The target is a ribonuclease A-domain protein from Toxicofera.

Target sequence: MHQAMVSKSSYQAWFFLVFTWMVASVEAAADYETFLIENVDFPRTQARNDDVYCRLIMSKRCFGYRVVHNYIVHAPEDQLRAICTVNNQTVSGYRKNTTPLPVTNCYDANGDLAFTGDYLTGIFEVRCKDGFPIEFNGFRRYIPIKG

Starting minibinder: MKLKDLKLTKKQKKILKNIFKILEEFPDNEEVLKRIIEIVPELFPDNALEVLKELAKNNPSFAKEVEKFLQ

Structure prediction before any mutation:
Amino acid sequence: MHQAMVSKSSYQAWFFLVFTWMVASVEAAADYETFLIENVDFPRTQARNDDVYCRLIMSKRCFGYRVVHNYIVHAPEDQLRAICTVNNQTVSGYRKNTTPLPVTNCYDANGDLAFTGDYLTGIFEVRCKDGFPIEFNGFRRYIPIKG
Amino acid sequence: MKLKDLKLTKKQKKILKNIFKILEEFPDNEEVLKRIIEIVPELFPDNALEVLKELAKNNPSFAKEVEKFLQ
Repeated sequence: MHQAMVSKSSYQAWFFLVFTWMVASVEAAADYETFLIENVDFPRTQARNDDVYCRLIMSKRCFGYRVVHNYIVHAPEDQLRAICTVNNQTVSGYRKNTTPLPVTNCYDANGDLAFTGDYLTGIFEVRCKDGFPIEFNGFRRYIPIKG
Repeated sequence: MKLKDLKLTKKQKKILKNIFKILEEFPDNEEVLKRIIEIVPELFPDNALEVLKELAKNNPSFAKEVEKFLQ
């Protein structure tokens, strides 16, 4: 009685494999599209300063609400996907860009929609899924050291 | 009813000031206008309609979006 899995397992297993593959493929494409909408703006939308930039971008894209902080990357898609490629092979897992890239740090520290922006250059980490960045996971400012 | 007659908290007054600023900066950005309409009832639960009407007074595009929302 308690393990009915065996009597139906060939159809259920096949269905779950096909369904899981289809769901995973849709989820990867949707996750990348969401990453682009939430974390990418290239070419950078023009604004007279970084605060105005962040008021626009956070108002336009990131009102899914209670979003008080976000990093916006200013790089083309091919450079972003290259982060998730090693030796011409797509990869999964956490990876960082190797060459500093421009970003804008947008935040609303007091939750009053004032929005502050800081344009920065640096190294960030994304979560890769089959060669696509699907999540922005952190940022470190690049400070060149020159004598 | 004027905005000064509403019982708004100190934080709500700051939020409203910044919403007016966003509307002044992006008066015709449809995505921004729709997002403001979505967030105003959450930020001003006791005064949402009055706040939307006040924001619409000098922004024709926002007034149009508010009318669509109220249909």

All structures and outcomes here are computed predictions, untested by experiment.

Q: How do D5->P, K21->S and L43->K together affect binding?

A: Predicted binding is greatly impaired, and the mutant finds no reliable placement. In the starting binder, D5 has no steady contact, K21 lies near the target's like-charged R55, and L43 grazes target L113. No single edit can be blamed, and all are dropped.

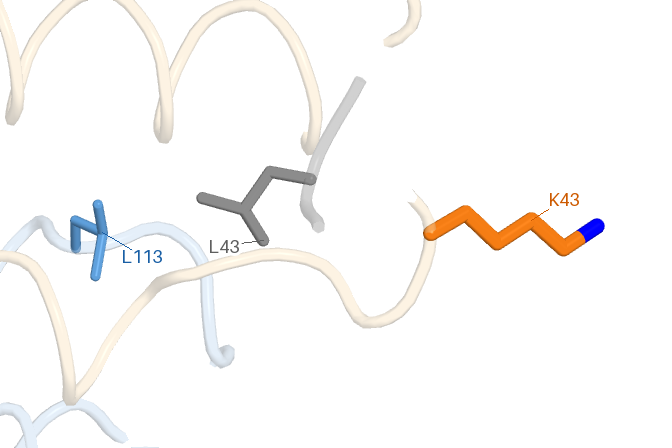
L43->K overlaid on the earlier pose near target L113, with the old side chain gray, the new one orange and target residues blue. Each close-up shows one of several predicted models, with close polar atoms joined by dashes; the text follows the consensus of the predictions, so the two can differ.

Q: Should I expect V66->E to boost binding?

A: No, expect little change. Neither valine nor glutamate at this fourth-helix position steadily touches the target, so the new charge apparently has no partner. The starting design stays.

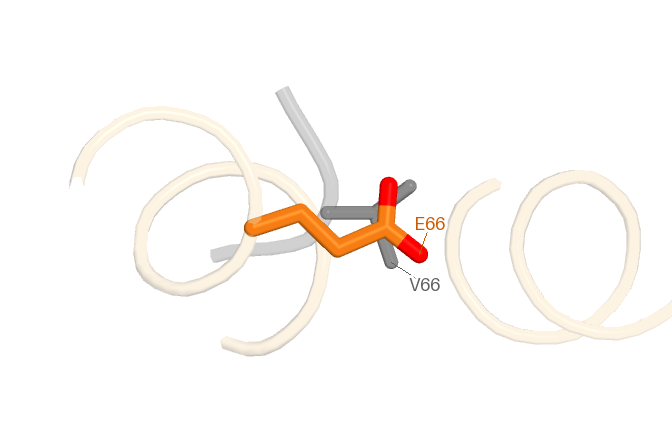
V66->E, with no target residue close enough to draw.

Q: Is E31->R worth synthesizing if my goal is a design predicted to bind more tightly?

A: No, it is predicted to bind far worse. E31, on the binder's second helix, rests against target K60 and forms a salt bridge with it. Arginine puts positive charge beside that lysine, and repulsion may explain why no dependable pose remains. The edit is discarded.

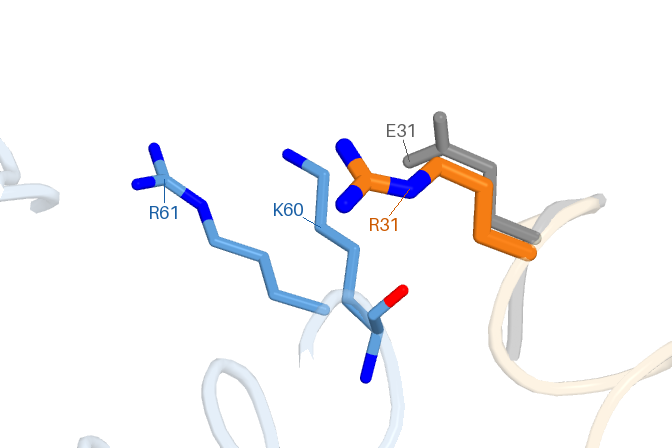
E31->R overlaid on the earlier pose beside target K60 and R61.

Q: What are K14->N, K21->E and E42->F likely to do to binding?

A: Likely diminish it sharply, leaving the placement uncertain. Beforehand, K14 brushes target D112 and E42 brushes target Y65 and R66. Glutamate at 21 might seem a natural partner for target R55, but this combination cannot reveal its individual effect. None is kept.

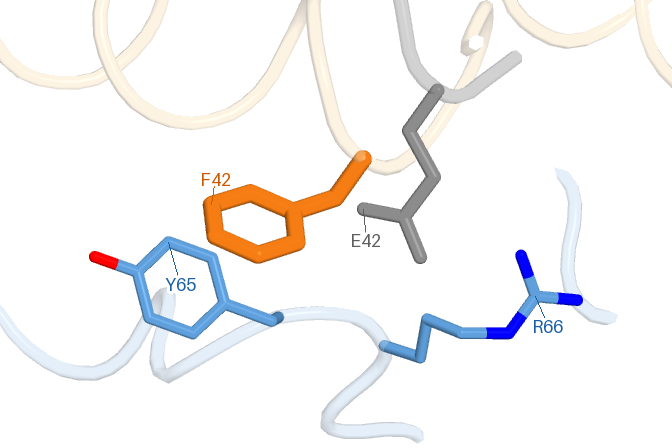
E42->F near target Y65 and R66.

Q: What does K21->R mean for target engagement?

A: Probably stronger engagement. Like the lysine, this first-helix arginine sits near the positive target R55, but it also packs against that residue and hydrogen-bonds to the backbone of target A114. Its longer reach and flat guanidinium group plausibly gain enough to outweigh the repulsion. This becomes the best design so far.

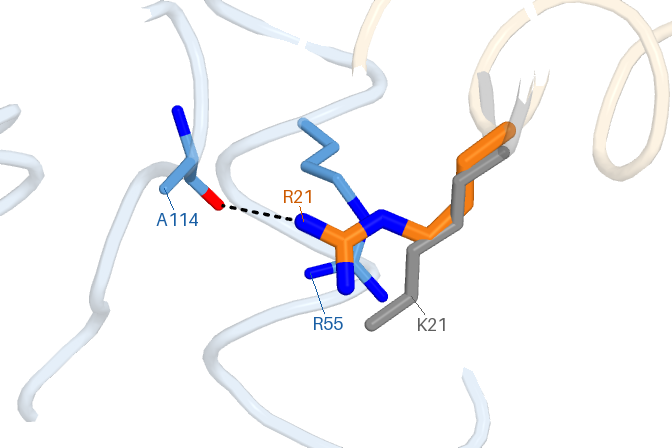
K21->R beside target R55 and A114.

Q: How would you characterise the binding outcome of N29->E?

A: Predicted binding is essentially unchanged. N29, in a binder loop, only skims target L56, whereas glutamate lies against L56 and forms a salt bridge with target K60. However, binder E31 loses its packing and salt bridge with K60, so one acid seems simply to replace another. The edit is not adopted.

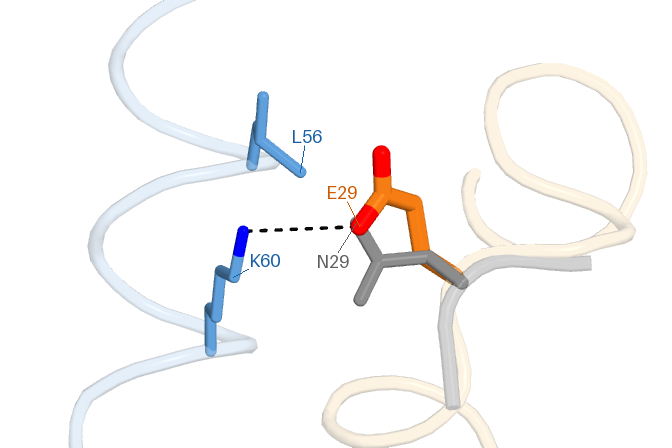
N29->E beside target L56 and K60.

Q: Should I expect a boost from E25->D, F26->W and E31->R?

A: No, expect a steep decline, with no trustworthy pose. E25 normally forms salt bridges with target R48 and R55, while F26 nestles against target V52, R55 and L56. A shorter acid and a larger ring could disturb both, but E31->R was already damaging alone, so their effects remain unknown. All are dropped.

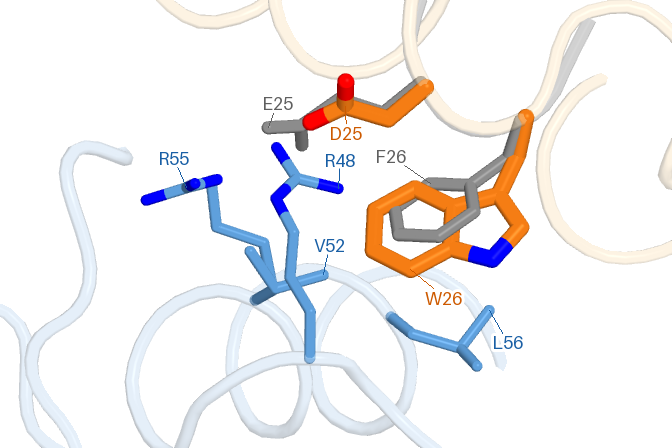
F26->W and E25->D overlaid on the earlier pose near target R48, V52, R55 and L56.

Q: Is a mutant with I22->V, V32->F and I36->L worth making?

A: No, it is predicted to bind far worse and lacks a convincing placement. Binder I22 leans on target R55, V32 on target S59 and K60, and I36 just reaches target F63. The edits stay hydrophobic but change shape, and a ring at 32 may crowd the target helix, though the cause is not isolated. None carries forward.

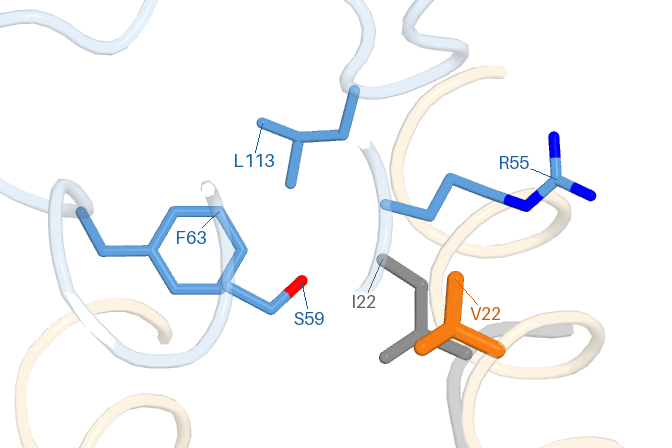
I22->V overlaid on the earlier pose among target R55, S59, F63 and L113.

Q: What's N29->D likely to do to binding?

A: Likely very little. Aspartate trades asparagine's faint touch on target L56 for packing and a salt bridge with target K60, while binder E31 loses its own bridge. As with glutamate, the two acids appear to compete for one lysine. N29 stays.

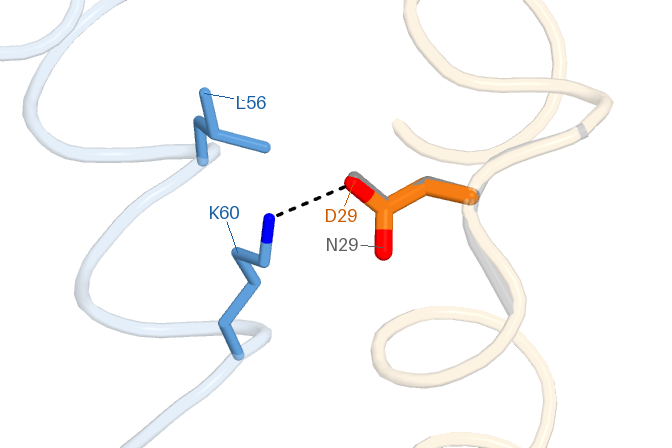
N29->D near target L56 and K60.

Q: What do you predict for target engagement with R35->N?

A: Probably stronger engagement. R35, on the second helix, lies across target S59, K60 and F63 and hydrogen-bonds to the K60 backbone. Asparagine gives up that packing but hydrogen-bonds to the backbones of both S59 and K60. A compact, neutral amide may suit the end of this positively charged target helix better. The edit joins R21 in the best design so far.

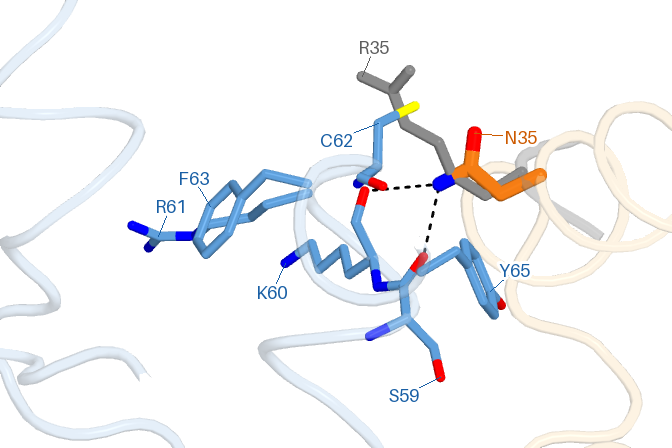
R35->N near target S59, K60 and F63.

Q: How does binding fare with N18->L?

A: It is severely impaired in the prediction, and no reliable pose emerges. N18, on the first helix, hydrogen-bonds to the backbone of target D112 and fits against target L113 and A114. Leucine is similar in size but its side chain cannot hydrogen-bond, suggesting that this polar link anchors the helix. N18 is retained.

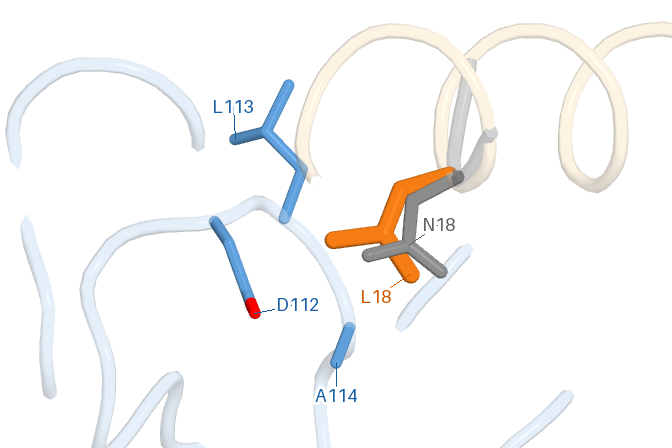
N18->L overlaid on the earlier pose beside target D112, L113 and A114.

Q: Should I expect N18->V, I19->N and E25->Y to help binding?

A: No, expect a large drop and an unresolved placement. Valine cannot make N18's hydrogen bond, asparagine makes I19's hydrophobic contact with target L113 polar, and tyrosine lacks the charge E25 offers target R48 and R55. Any of these could contribute, and all are discarded.

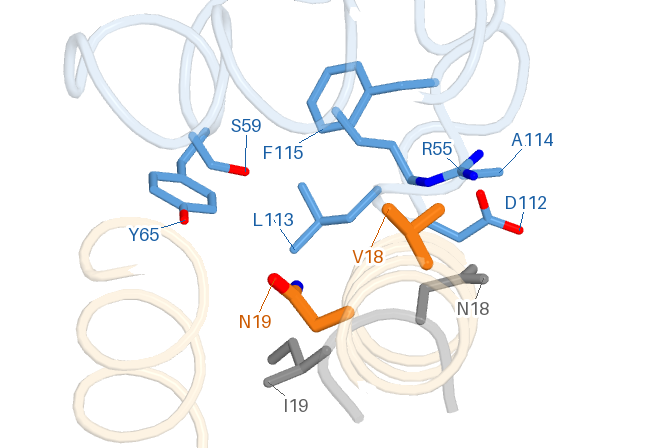
N18->V and I19->N overlaid on the earlier pose near target R55, D112, L113 and A114.

Q: Are N18->K, V32->Y and N35->Y worth synthesizing together?

A: No, the mutant is predicted to bind much worse, with no dependable pose. It replaces both asparagines that hydrogen-bond to the target backbone and puts a large ring where V32 meets target S59 and K60. Lost bonds and crowding are plausible causes that cannot be separated here. None is kept.

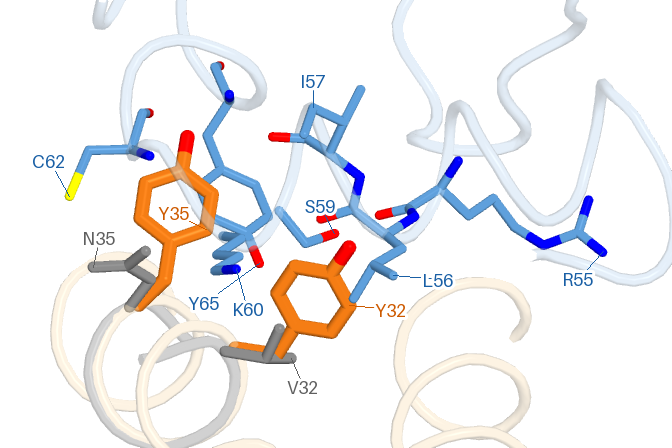
N35->Y and V32->Y overlaid on the earlier pose near target L56, S59, K60 and Y65.

Q: What's I39->V likely to do to binding?

A: Likely next to nothing. On the second helix, isoleucine rests on target Y65, while valine rests on target F63 instead. Swapping one aromatic neighbour for another seems an even trade, and I39 stays.

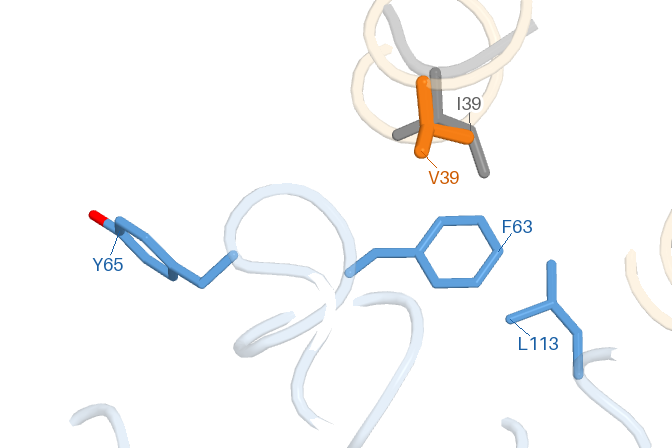
I39->V near target F63, Y65 and L113.

Q: What follows for target engagement from K14->R, N29->E and E31->Q?

A: Probably stronger engagement. R14 turns a glancing contact with target D112 into a salt bridge. E29 lies against target L56 and bridges to target K60, while neutral Q31 preserves the packing on K60. This may give the lysine one acidic partner without competition, although no edit can be credited individually. All three enter the best design so far.

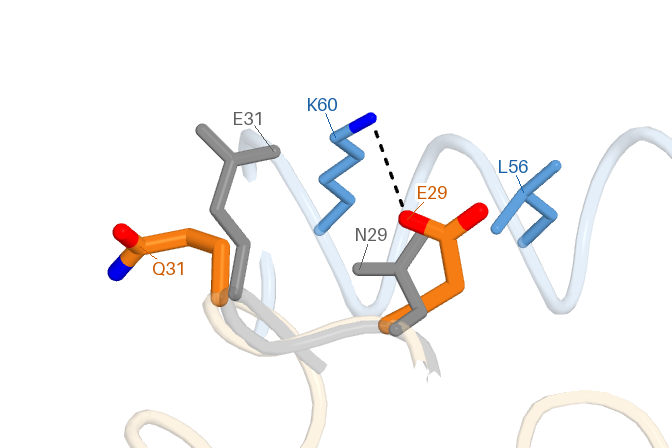
N29->E and E31->Q beside target L56 and K60.

Q: How would you characterise binding after I39->K?

A: Predicted binding is strongly impaired. Isoleucine now sits against target G64 and Y65, and lysine keeps only the Y65 contact. Since valine was tolerated, the cost may come from bringing a flexible, charged side chain into an aromatic patch near target R66. The edit is dropped.

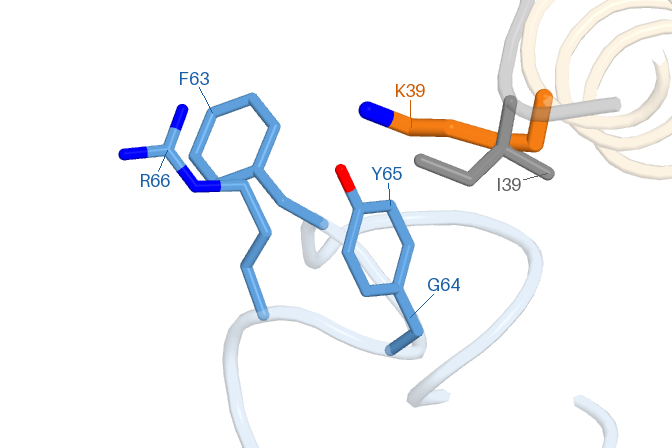
I39->K near target F63, G64, Y65 and R66.

Q: Should I expect V32->I to boost binding?

A: No, expect a major decline. Valine fits against target S59 and K60, but isoleucine merely grazes target L56. The binder shifts, and its R21 loses the hydrogen bond to target A114. Even one extra carbon seems too much here, consistent with the mutants containing F32 or Y32. V32 stays.

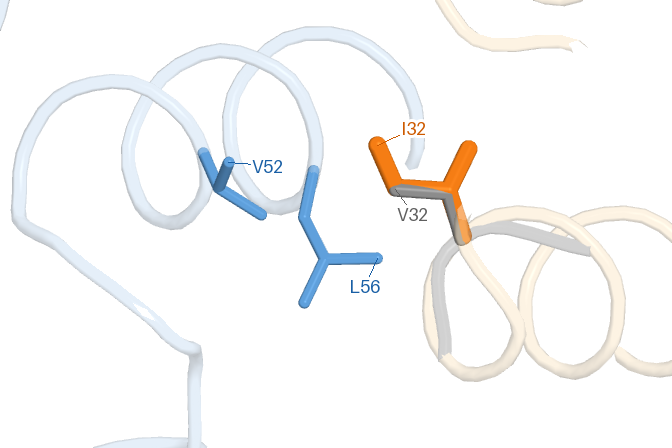
V32->I near target V52 and L56, with the old binder overlaid on the new pose.

The best design overall carries K14->R, K21->R, N29->E, E31->Q and R35->N. It has a confidently modelled interface and is predicted to bind far better than the start.

Final sequence: MKLKDLKLTKKQKRILKNIFRILEEFPDEEQVLKNIIEIVPELFPDNALEVLKELAKNNPSFAKEVEKFLQ

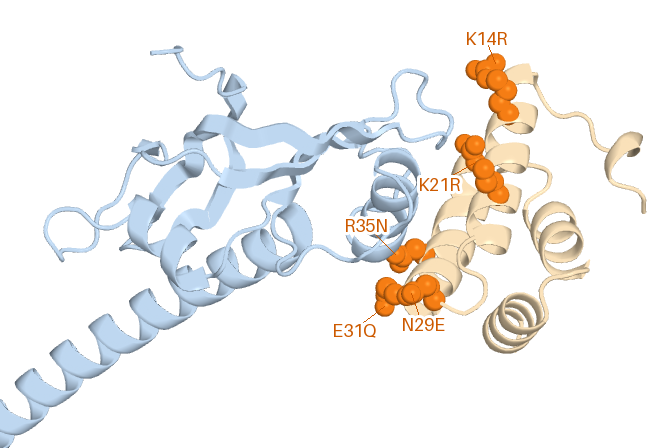
The final complex, with the target pale blue, the binder pale orange and side chains that differ from the start as orange spheres.

The predictions favor a binder that grips the target's positively charged helix and its flanking loops. At the target's D112 to A114 loop, they favor backbone hydrogen bonds from binder N18 and R21. These are accompanied by hydrophobic packing from I15 and I19 and a salt bridge from R14.

Along the target helix, the favored design places acidic E25 by target R48 and R55, and acidic E29 by target K60, with neutral Q31 alongside. Binder I22 and F26 supply hydrophobic packing, V32 fills an apparently tight space, and the small amide of N35 bonds to the target backbone. Beyond that helix, position 39 suits isoleucine or valine, while binder L43 meets target Y65 and E42 pairs with target R66.

The predictions argue against positive charge at binder positions 31 and 39, extra bulk at 32, and losing the hydrogen bond at 18. A second acid competing for target K60 brings no predicted gain.